# Substitutions in a minibinder against linear gramicidin synthase subunit D

The target was linear gramicidin synthase subunit D from *Chromobacterium violaceum*, and the sequence used may represent a single domain.

Target sequence: MQEGILFHHLLGGEGDAYLLYDLLAFDSRERLNGFLASLQQVVDRHDILRTGVLWQDLPEPVQVVWRQAPVQVETVALDPADGPLAQQLEARYHPRRHRIDVRQAPLLRGFVAAEEGTGRQYLQLLFHHLAIDHTTLGFLLDEIRLLQQGQGAELPPPLPFRQFVAQARLA

Starting minibinder, 66 residues: RFYLTAVVDDETGPALVRKLGPEKIKTPKEARRAIRAFRKHVKKLLKNLGLKYKVRIELDFDPSAQ

A model of the two together, with the target as the first chain:
């Protein structure tokens, strides 16, 4: 199925049917930064999350698991006069009209807007179905929650990339 | 389903390179040919990225993929 998702992405167009998002709100910059730090820790724990896809100048497309994959987060300047910031952020970075570079691991992108006067922060968190579906996102958020509560030691070991593997070794 | 995976022998950069999609392999001869071809492909990819790492090719079986 990953091949079909990649093929759809390469066809191009205005949006990406396999790009998903979650719009999050934080009551301070400190809380947002804590979330992002925990998110990076979870990405660092799991090989599948550090995955990007390469195809250019290759006979066939490959997925590459990187040992280090910083989550890309961009601060966005939005004019409050143009409407509520959360709605502006969601619309600007909506999968209907926005695409990400799936070559750059992890397949997560954050866009942040700060609300003046309240200290509130909004995060449009994009993730690509090539590596991250809704079940994976739920798992990520659960691990982030444990880390934020100081319960990182209670995280289970990461599951192997594959549980049943028949391996052929070249001598 | 069978998948071709290269394990990259280094502590930085890529850890694994996996061919997207499963292989249709029915015989040991087909497996050996696929492994040899993929190793050549991965070495070329790493060289194009400016990397000179040793790789070990694994043919992974995923029984959950029916």
């Amino acid at each position: 199925m990953q091949e079909g998702i990649l093929f759809h992405h390469l066809l191009g167009g205005e949006g990406d049917a396999y790009l998903l998002y979650d719009l999050l709100a934080f009551d301070s910059r400190e809380r947002l930064n804590g979330f992002l730090a925990s998110l990076q820790q979870v990405v660092d724990r799991h090989d599948i999350l550090r995955t990007g896809v390469l195809w250019q100048d290759l006979p066939e497309p490959v997925q590459v698991v990187w040992r280090q994959a910083p989550v890309q987060v961009e601060t966005v300047a939005l004019d409050p006069a143009d409407g509520p910031l959360a709605q502006q952020l969601e619309a600007r970075y909506h999968p209907r009209r926005h695409r990400i570079d799936v070559r750059q691991a992890p397949l997560l992108r954050g866009f942040v807007a700060a609300e003046e006067g309240t200290g509130r922060q909004y995060l449009q968190l994009l993730f690509h179905h090539l590596a991250i579906d809704h079940t994976t996102l739920g798992f990520l958020l659960d691990e982030i929650r444990l880390l934020q509560q100081g319960q990182g030691a209670e995280l289970p070991p990461p599951l192997p990339f594959r549980q049943f593997v028949a391996q052929a070794r070249l001598a | 389903r069978f998948y071709l995976t290269a394990v990259v022998d280094d502590e930085t950069g890529p850890a694994l390179v996996r061919k997207l999609g499963p292989e249709k392999i029915k015989t040991p001869k087909e497996a050996r040919r696929a492994i040899r071809a993929f190793r050549k492909h991965v070495k070329k990819l790493l060289k194009n990225l400016g990397l000179k790492y040793k790789v070990r090719i694994e043919l992974d079986f995923d029984p959950s993929a029916q």

The site centered on a target strand, V62 to W66, flanked by a loop carrying acidic D57 and E60 and another carrying R67. Nearby lay the target's N-terminal helix and a loop containing F161 and R162. The binder's second strand, residues 15 to 19, paired with the target strand through backbone hydrogen bonds, while its first helix and third strand met the surrounding loops.

All structures and outcomes here came from computation, and none was measured. Each step applied substitutions to the working design, meaning the best binder so far, and was compared with it. Residues belong to the binder unless marked as the target's.

## Step 1: L to Y at position 16, P to R at position 22

L16, on the second strand, paired its backbone with target V65 and rested against that residue. Loop residue P22 had no lasting contact.

The pair was predicted to stabilize the complex and was carried forward. Y16 kept both interactions and also reached target D47, F161 and R162, while R22 stayed free. The larger aromatic ring probably helped by covering more surface, although it was not tested alone.

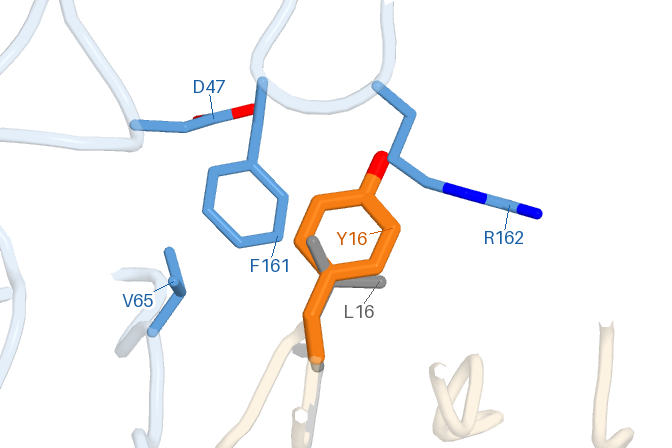
L to Y at position 16, with the old side chain gray, the new one orange, and target D47, V65, F161 and R162 blue. Only one of the repeated predictions is pictured each time, with dashes for its possible hydrogen bonds; only those that persist from model to model count as bonds in the text.

## Step 2: Y to F at position 3, K to G at position 19

Y3, on the first strand, had no regular partner. K19, on the second, formed a salt bridge with target E60.

This variant underperformed in silico. G19 only grazed target P61 and Q63, and neighboring L20 lost its backbone hydrogen bond to target P61. R22 took over the salt bridge, suggesting that glycine's flexibility may have mattered alongside the lost charge.

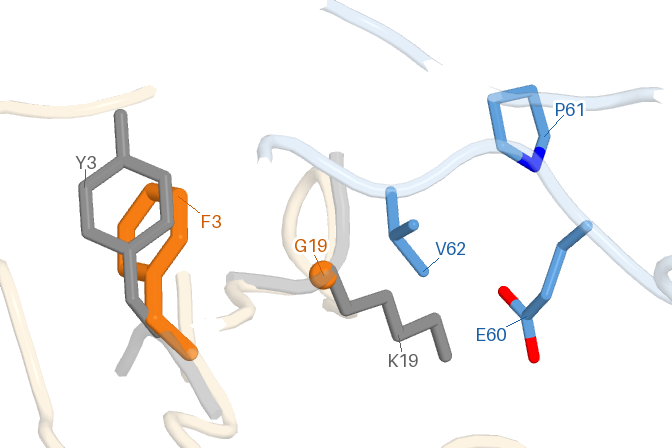
K to G at position 19 and Y to F at position 3, with target E60, P61 and V62.

## Step 3: A to L at position 15, K to E at position 29, I to V at position 57

A15 paired with the backbone of target V65 and lay against target R67. K29, in the first helix, had no partner, and third-strand I57 brushed target A168.

The calculation favored the combination, and all three substitutions joined the working design. L15 kept alanine's contacts, E29 stayed free and V57 brushed target R169. Elsewhere, F38 settled against target V62. Subtle repacking is plausible, but the contacts singled out no substitution.

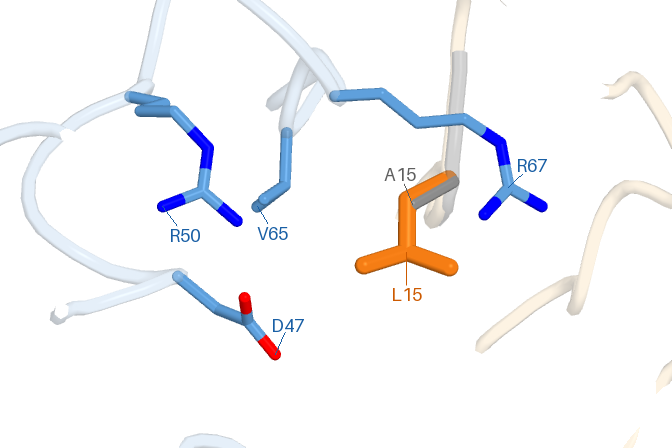
A to L at position 15, with target D47, R50, V65 and R67.

## Step 4: T to Y at position 12, H to K at position 41

Loop residue T12 skimmed target R67, and H41, in the first helix, leaned on target P59.

The substitutions were computed to be unfavorable. Y12 lightly touched target R67 and Q68, and K41 still met target P59. Such similar contacts left the result unexplained.

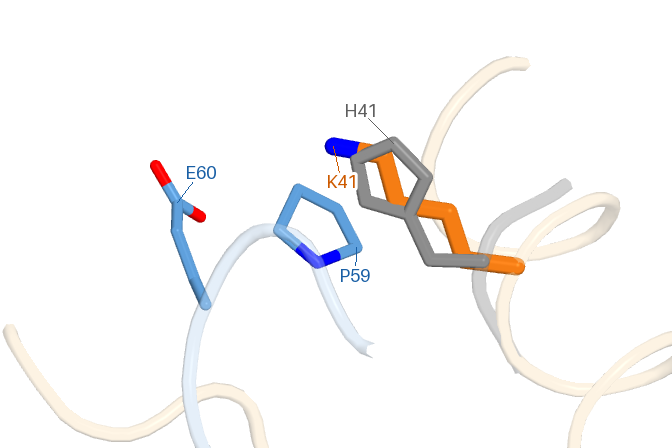
H to K at position 41, beside target P59 and E60.

## Step 5: R to A at position 18, D to F at position 60

Second-strand R18 paired with the backbone of target Q63 and lay against target F161, near the like charge of target R162. Third-strand D60 formed a salt bridge with that arginine.

The pair was predicted to be strongly deleterious. A18 retained only its backbone bond, and F60 touched target R162 without complementing its charge. Lost packing and the lost salt bridge could both have contributed.

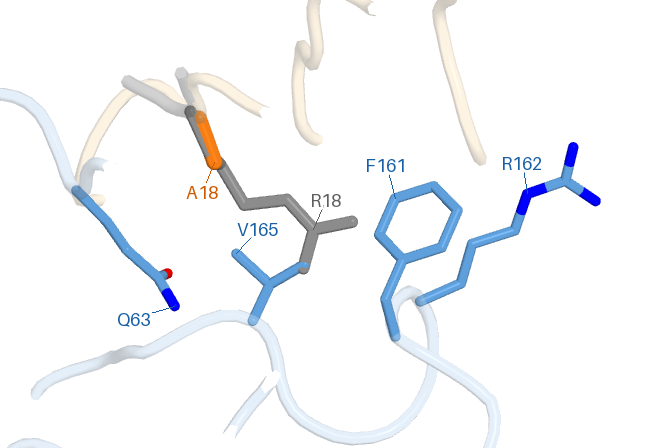
R to A at position 18, with target Q63, F161, R162 and V165.

## Step 6: H to T at position 41, N to Q at position 48

Both helix residues faced the target's acidic loop, where H41 met target P59 and N48 scarcely reached target D57.

This variant outperformed the working design in silico and replaced it. T41 kept the proline contact and hydrogen-bonded to target E60. Q48 bonded to the backbone of target Q56 and D57, and K44 gained a bond to the same loop. A compact hydroxyl group and a longer amide probably anchored the helix better, though their contributions were not separated.

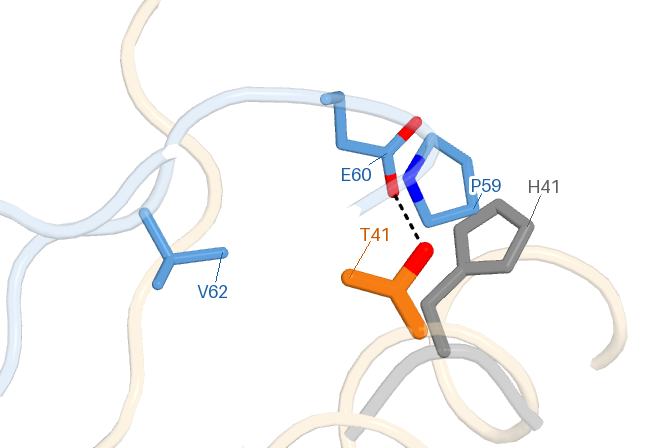
H to T at position 41, with target P59, E60 and V62.

## Step 7: Y to F at position 3, D to H at position 60

Y3 still lacked a partner, while D60 held its salt bridge to target R162.

The calculation strongly disfavored the change. H60 lay against target R162 and V165 without forming the bridge, and F3 stayed free. With R18 retained this time, the result pointed toward a need for negative charge at position 60, although position 3 could have contributed.

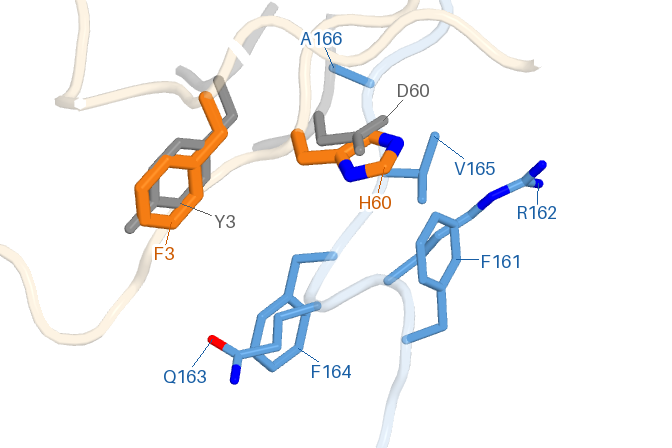
D to H at position 60 and Y to F at position 3, with target F161 through A166.

## Step 8: K to R at position 40, K to A at position 44

In the first helix, K40 made no persistent contact. K44 lay along target D57 and L58, hydrogen-bonding to the former's backbone.

The pair was predicted to be neutral and was not kept. R40 remained free, and A44 only brushed target L58 and P59. The K44 hydrogen bond apparently added little, perhaps because ordering a flexible lysine offsets the gain.

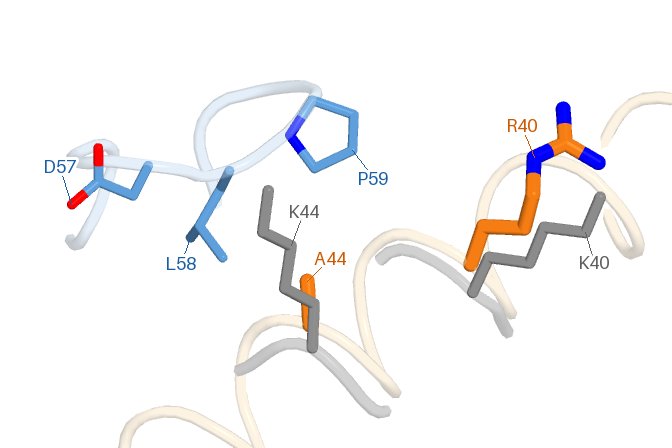
K to A at position 44 and K to R at position 40, with target D57, L58 and P59.

## Step 9: E to R at position 58, L to F at position 59

On the third strand, E58 formed a salt bridge with target R162 and touched target V165. L59 shared a backbone hydrogen bond with target A166.

These substitutions were predicted to destabilize the complex. R58 placed positive charge beside target R162, F59 lost contact, and F61 lost its backbone bond to target F164. Repulsion, the bulkier ring or both may have loosened this strand.

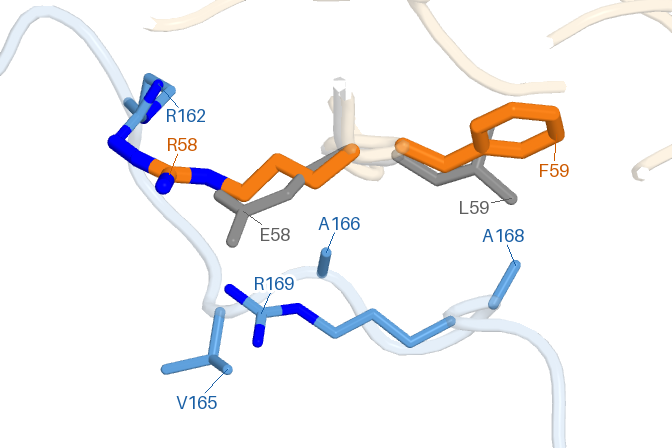
E to R at position 58 and L to F at position 59, with target R162, V165 and A166.

## Step 10: T to E at position 5, L to N at position 59

First-strand T5 rested against target R162, and L59 paired with target A166.

The variant underperformed by a wide margin in silico. E5 merely skimmed target R162 to F164, forming no salt bridge, and N59 lost the backbone bond. An added acid probably needs the right geometry to help, and asparagine may have supported the strand poorly.

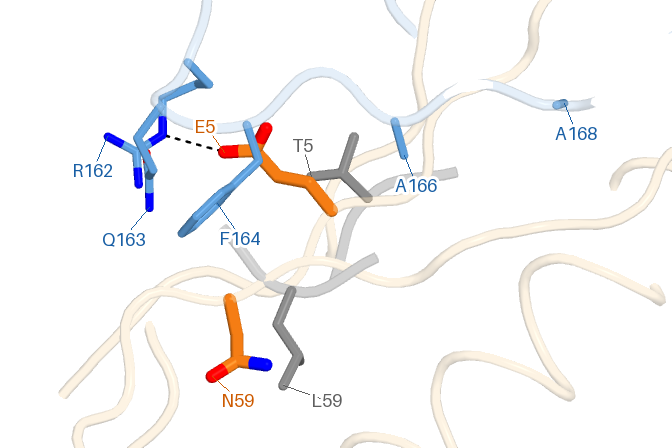
L to N at position 59 and T to E at position 5, with target R162, F164 and A166.

## Step 11: R to N at position 18, K to A at position 19

R18 engaged target Q63 and F161, while K19 paired its charge with target E60.

The combination was computed to be highly unfavorable. N18 kept both partners and added a hydrogen bond to target Q63, but A19 lost the salt bridge. T5 and Y16 also slipped off target R162. These losses apparently outweighed the extra bond.

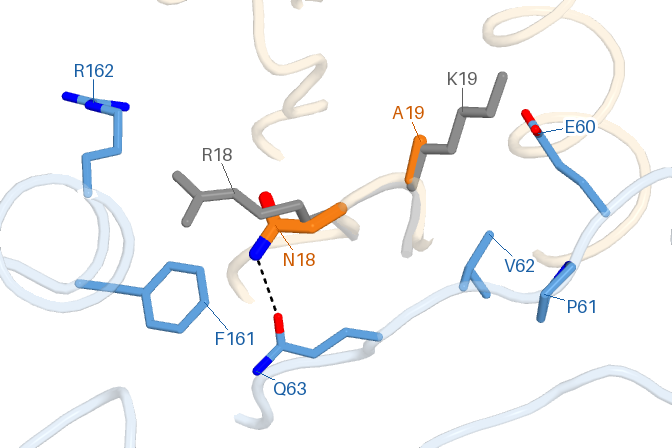
R to N at position 18 and K to A at position 19, with target E60, Q63 and F161.

## Step 12: Y to F at position 3, V to Y at position 7, R to N at position 18

On the first strand, Y3 was free and V7 grazed target R162. R18 sat against target F161.

The calculation heavily disfavored this set, even with K19 intact. Neither F3 nor Y7 found a partner. N18 held target Q63 and F161, but T5 and Y16 again lost their packing against target R162. The recurrence suggested that arginine's long side chain organized this patch despite the nearby like charge.

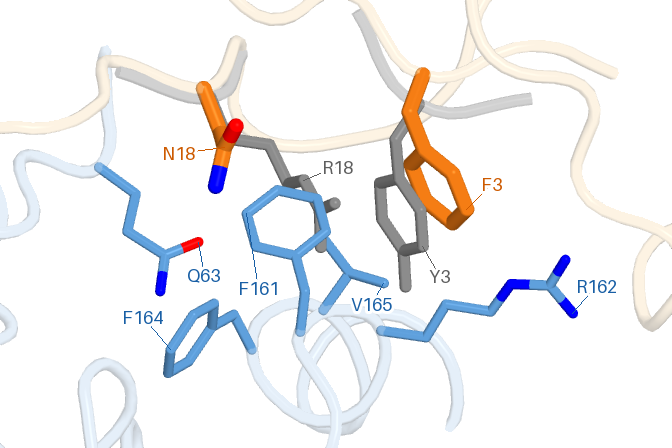
R to N at position 18 and Y to F at position 3, with target Q63, F161 and R162.

## Step 13: T to K at position 12, Y to V at position 16, Q to D at position 48

T12 brushed target R67 and Q68, and Y16 spanned target V65, F161 and R162. Q48 bonded to the backbone of the target's acidic loop.

Together, the substitutions were predicted to destabilize the complex greatly. K12 remained peripheral, V16 fell short of target R162, and D48 lost the hydrogen bonds. Aspartate's side chain cannot donate to a backbone carbonyl and may have been repelled by target D57, compounding the loss of the ring.

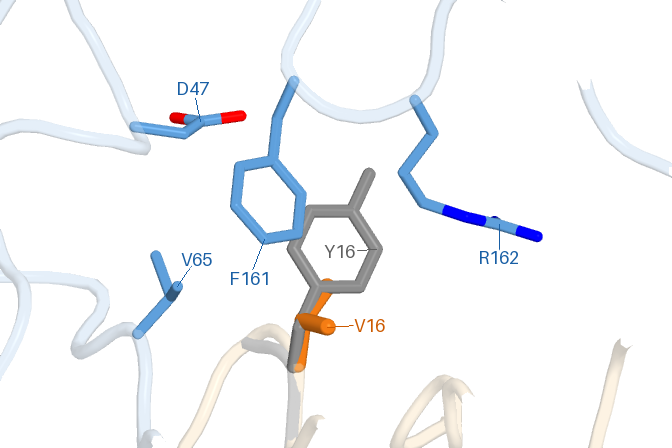
Y to V at position 16, with target D47, V65, F161 and R162.

## Step 14: P to A at position 14, R to V at position 39, L to I at position 59

P14, just before the second strand, nestled against target V64 and W66. Helix residue R39 had no partner, and L59 paired with target A166.

This set was predicted to be severely deleterious. None of the new residues held a contact, and V8 lost its hydrogen bond to target R67. Proline may have both shaped the loop and supplied nonpolar surface, while isoleucine's branching may have disturbed the third strand.

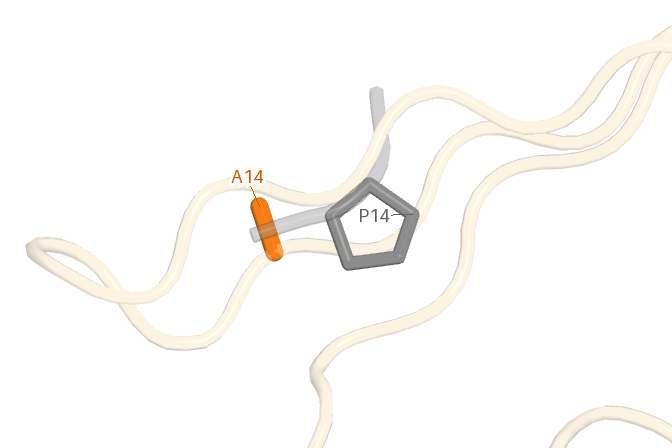
P to A at position 14, with the old binder overlaid on the new pose and no target residue near enough to draw.

## Step 15: V to W at position 17, I to Y at position 35, D to L at position 60

Second-strand V17 sat against target V62 and V64, helix residue I35 touched target L170, and D60 bridged to target R162.

The variant underperformed in silico. W17 traded target V62 for V65, Y35 lost contact, and L60 touched the arginine without a salt bridge. This fitted a preference for an acid at position 60, though either large ring could also have been responsible.

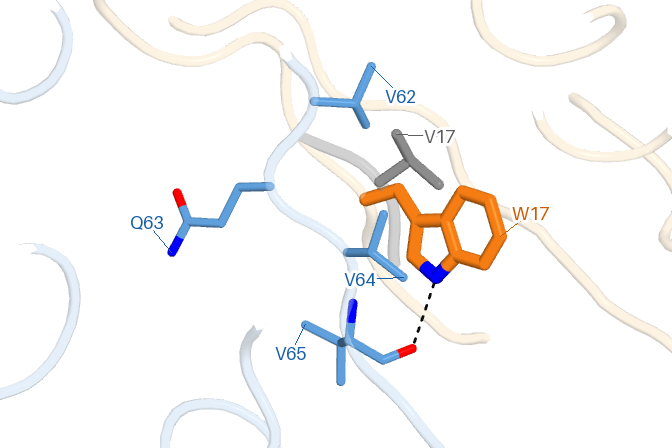
V to W at position 17, along target V62 to V65.

## Step 16: L to I at position 49, L to K at position 59

Helix residue L49 lightly touched target W66, and L59 bonded to target A166 through its backbone.

The pair was computed to be very unfavorable. Both contacts survived, while F38 left target V62 and R39 reached target L170. These shifts hardly explained so large an effect. Leucine at position 59 may instead have supported the binder's own fold.

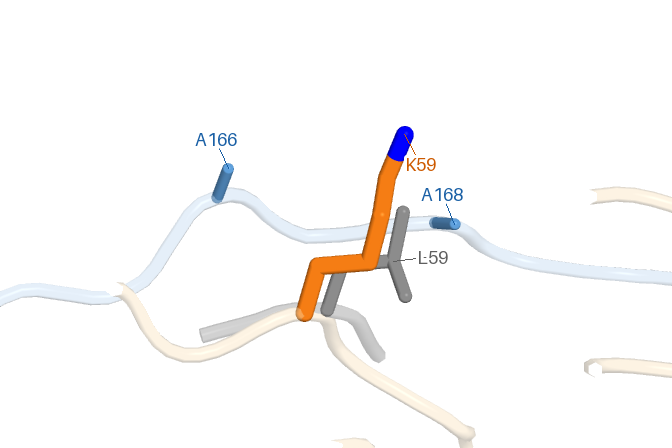
L to K at position 59, near target A166 and A168.

## Step 17: L to E at position 15, L to I at position 20, F to M at position 61

L15 lay against target R67, and loop residue L20 fitted among target Q2, E3, L6 and P61. Third-strand F61 held target F164 through packing and a backbone bond.

The calculation disfavored the set. E15 gained a salt bridge to target R50, but I20 exchanged target Q2 and L6 for V53 and V62. M61 and L59 both lost their backbone bonds to the target, plausibly costing more than the bridge returned.

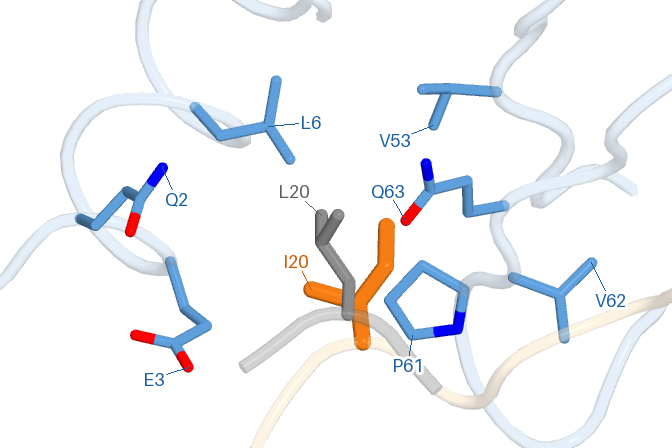
L to I at position 20, among target Q2, E3, L6, V53 and P61.

## Step 18: F to S at position 2, L to Y at position 20, P to L at position 63

First-strand F2 grazed target A166, L20 met the target's N-terminal helix, and loop residue P63 rested on target F164.

The combination was predicted to be deleterious. Y20 reached further, to target V53, Q63 and L130, and bonded to the backbone of target Q2 and L6. However, S2 had no partner, and L63 exchanged proline's packing for a backbone bond to target Q163. Those changes may have masked any benefit from tyrosine.

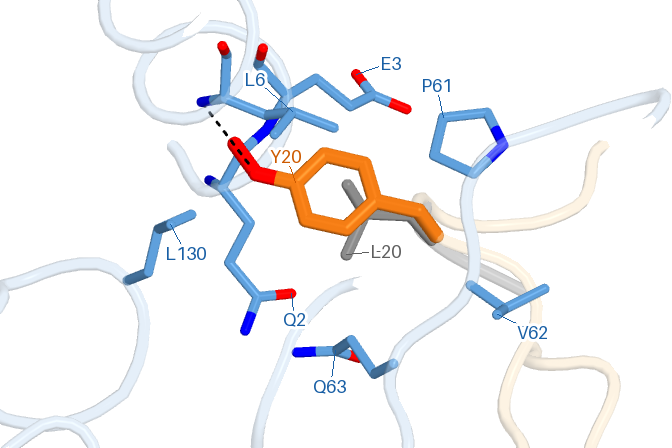
L to Y at position 20, among target Q2, L6, P61, Q63 and L130.

## The resulting design

The best design was the one produced in step 6: RFYLTAVVDDETGPLYVRKLGREKIKTPEEARRAIRAFRKTVKKLLKQLGLKYKVRVELDFDPSAQ

It carried Y16 and R22 from step 1, L15, E29 and V57 from step 3, and T41 and Q48 from step 6. It far outperformed the starting design in silico, and its interface was predicted with confidence.

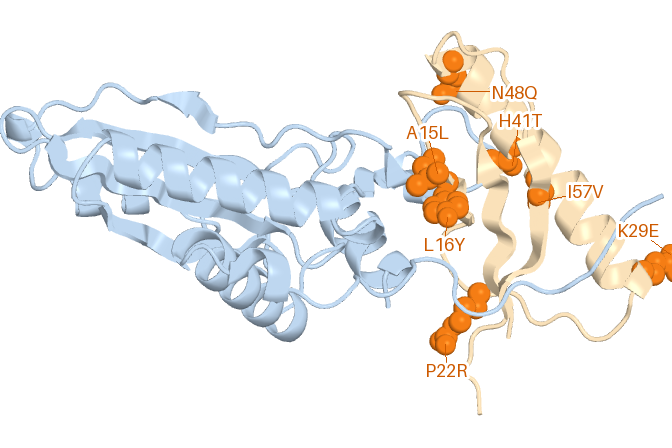
The final complex, with the target pale blue, the binder pale orange and side chains differing from the start as orange spheres.

## What the predictions favored

Because substitutions came in groups, preferences at single positions remain inferences. The predictions favored a binder strand paired with target Q63 to V65, with nonpolar P14 and L20 at its ends. Along it, they favored an aromatic residue at 16, a compact nonpolar one at 17, arginine at 18 and a positive charge at 19 facing target E60.

Around that strand, they favored neutral hydrogen-bond donors at 41 and 48 for the target's acidic loop, and acids at 58 and 60 for target R162. L59 and F61 appeared to hold the third strand in place, whereas K44 seemed dispensable.

The calculations argued against shortening residues 16, 18 or 19, removing either acid beside target R162, or replacing L59, since even variants with another nonpolar residue there were disfavored.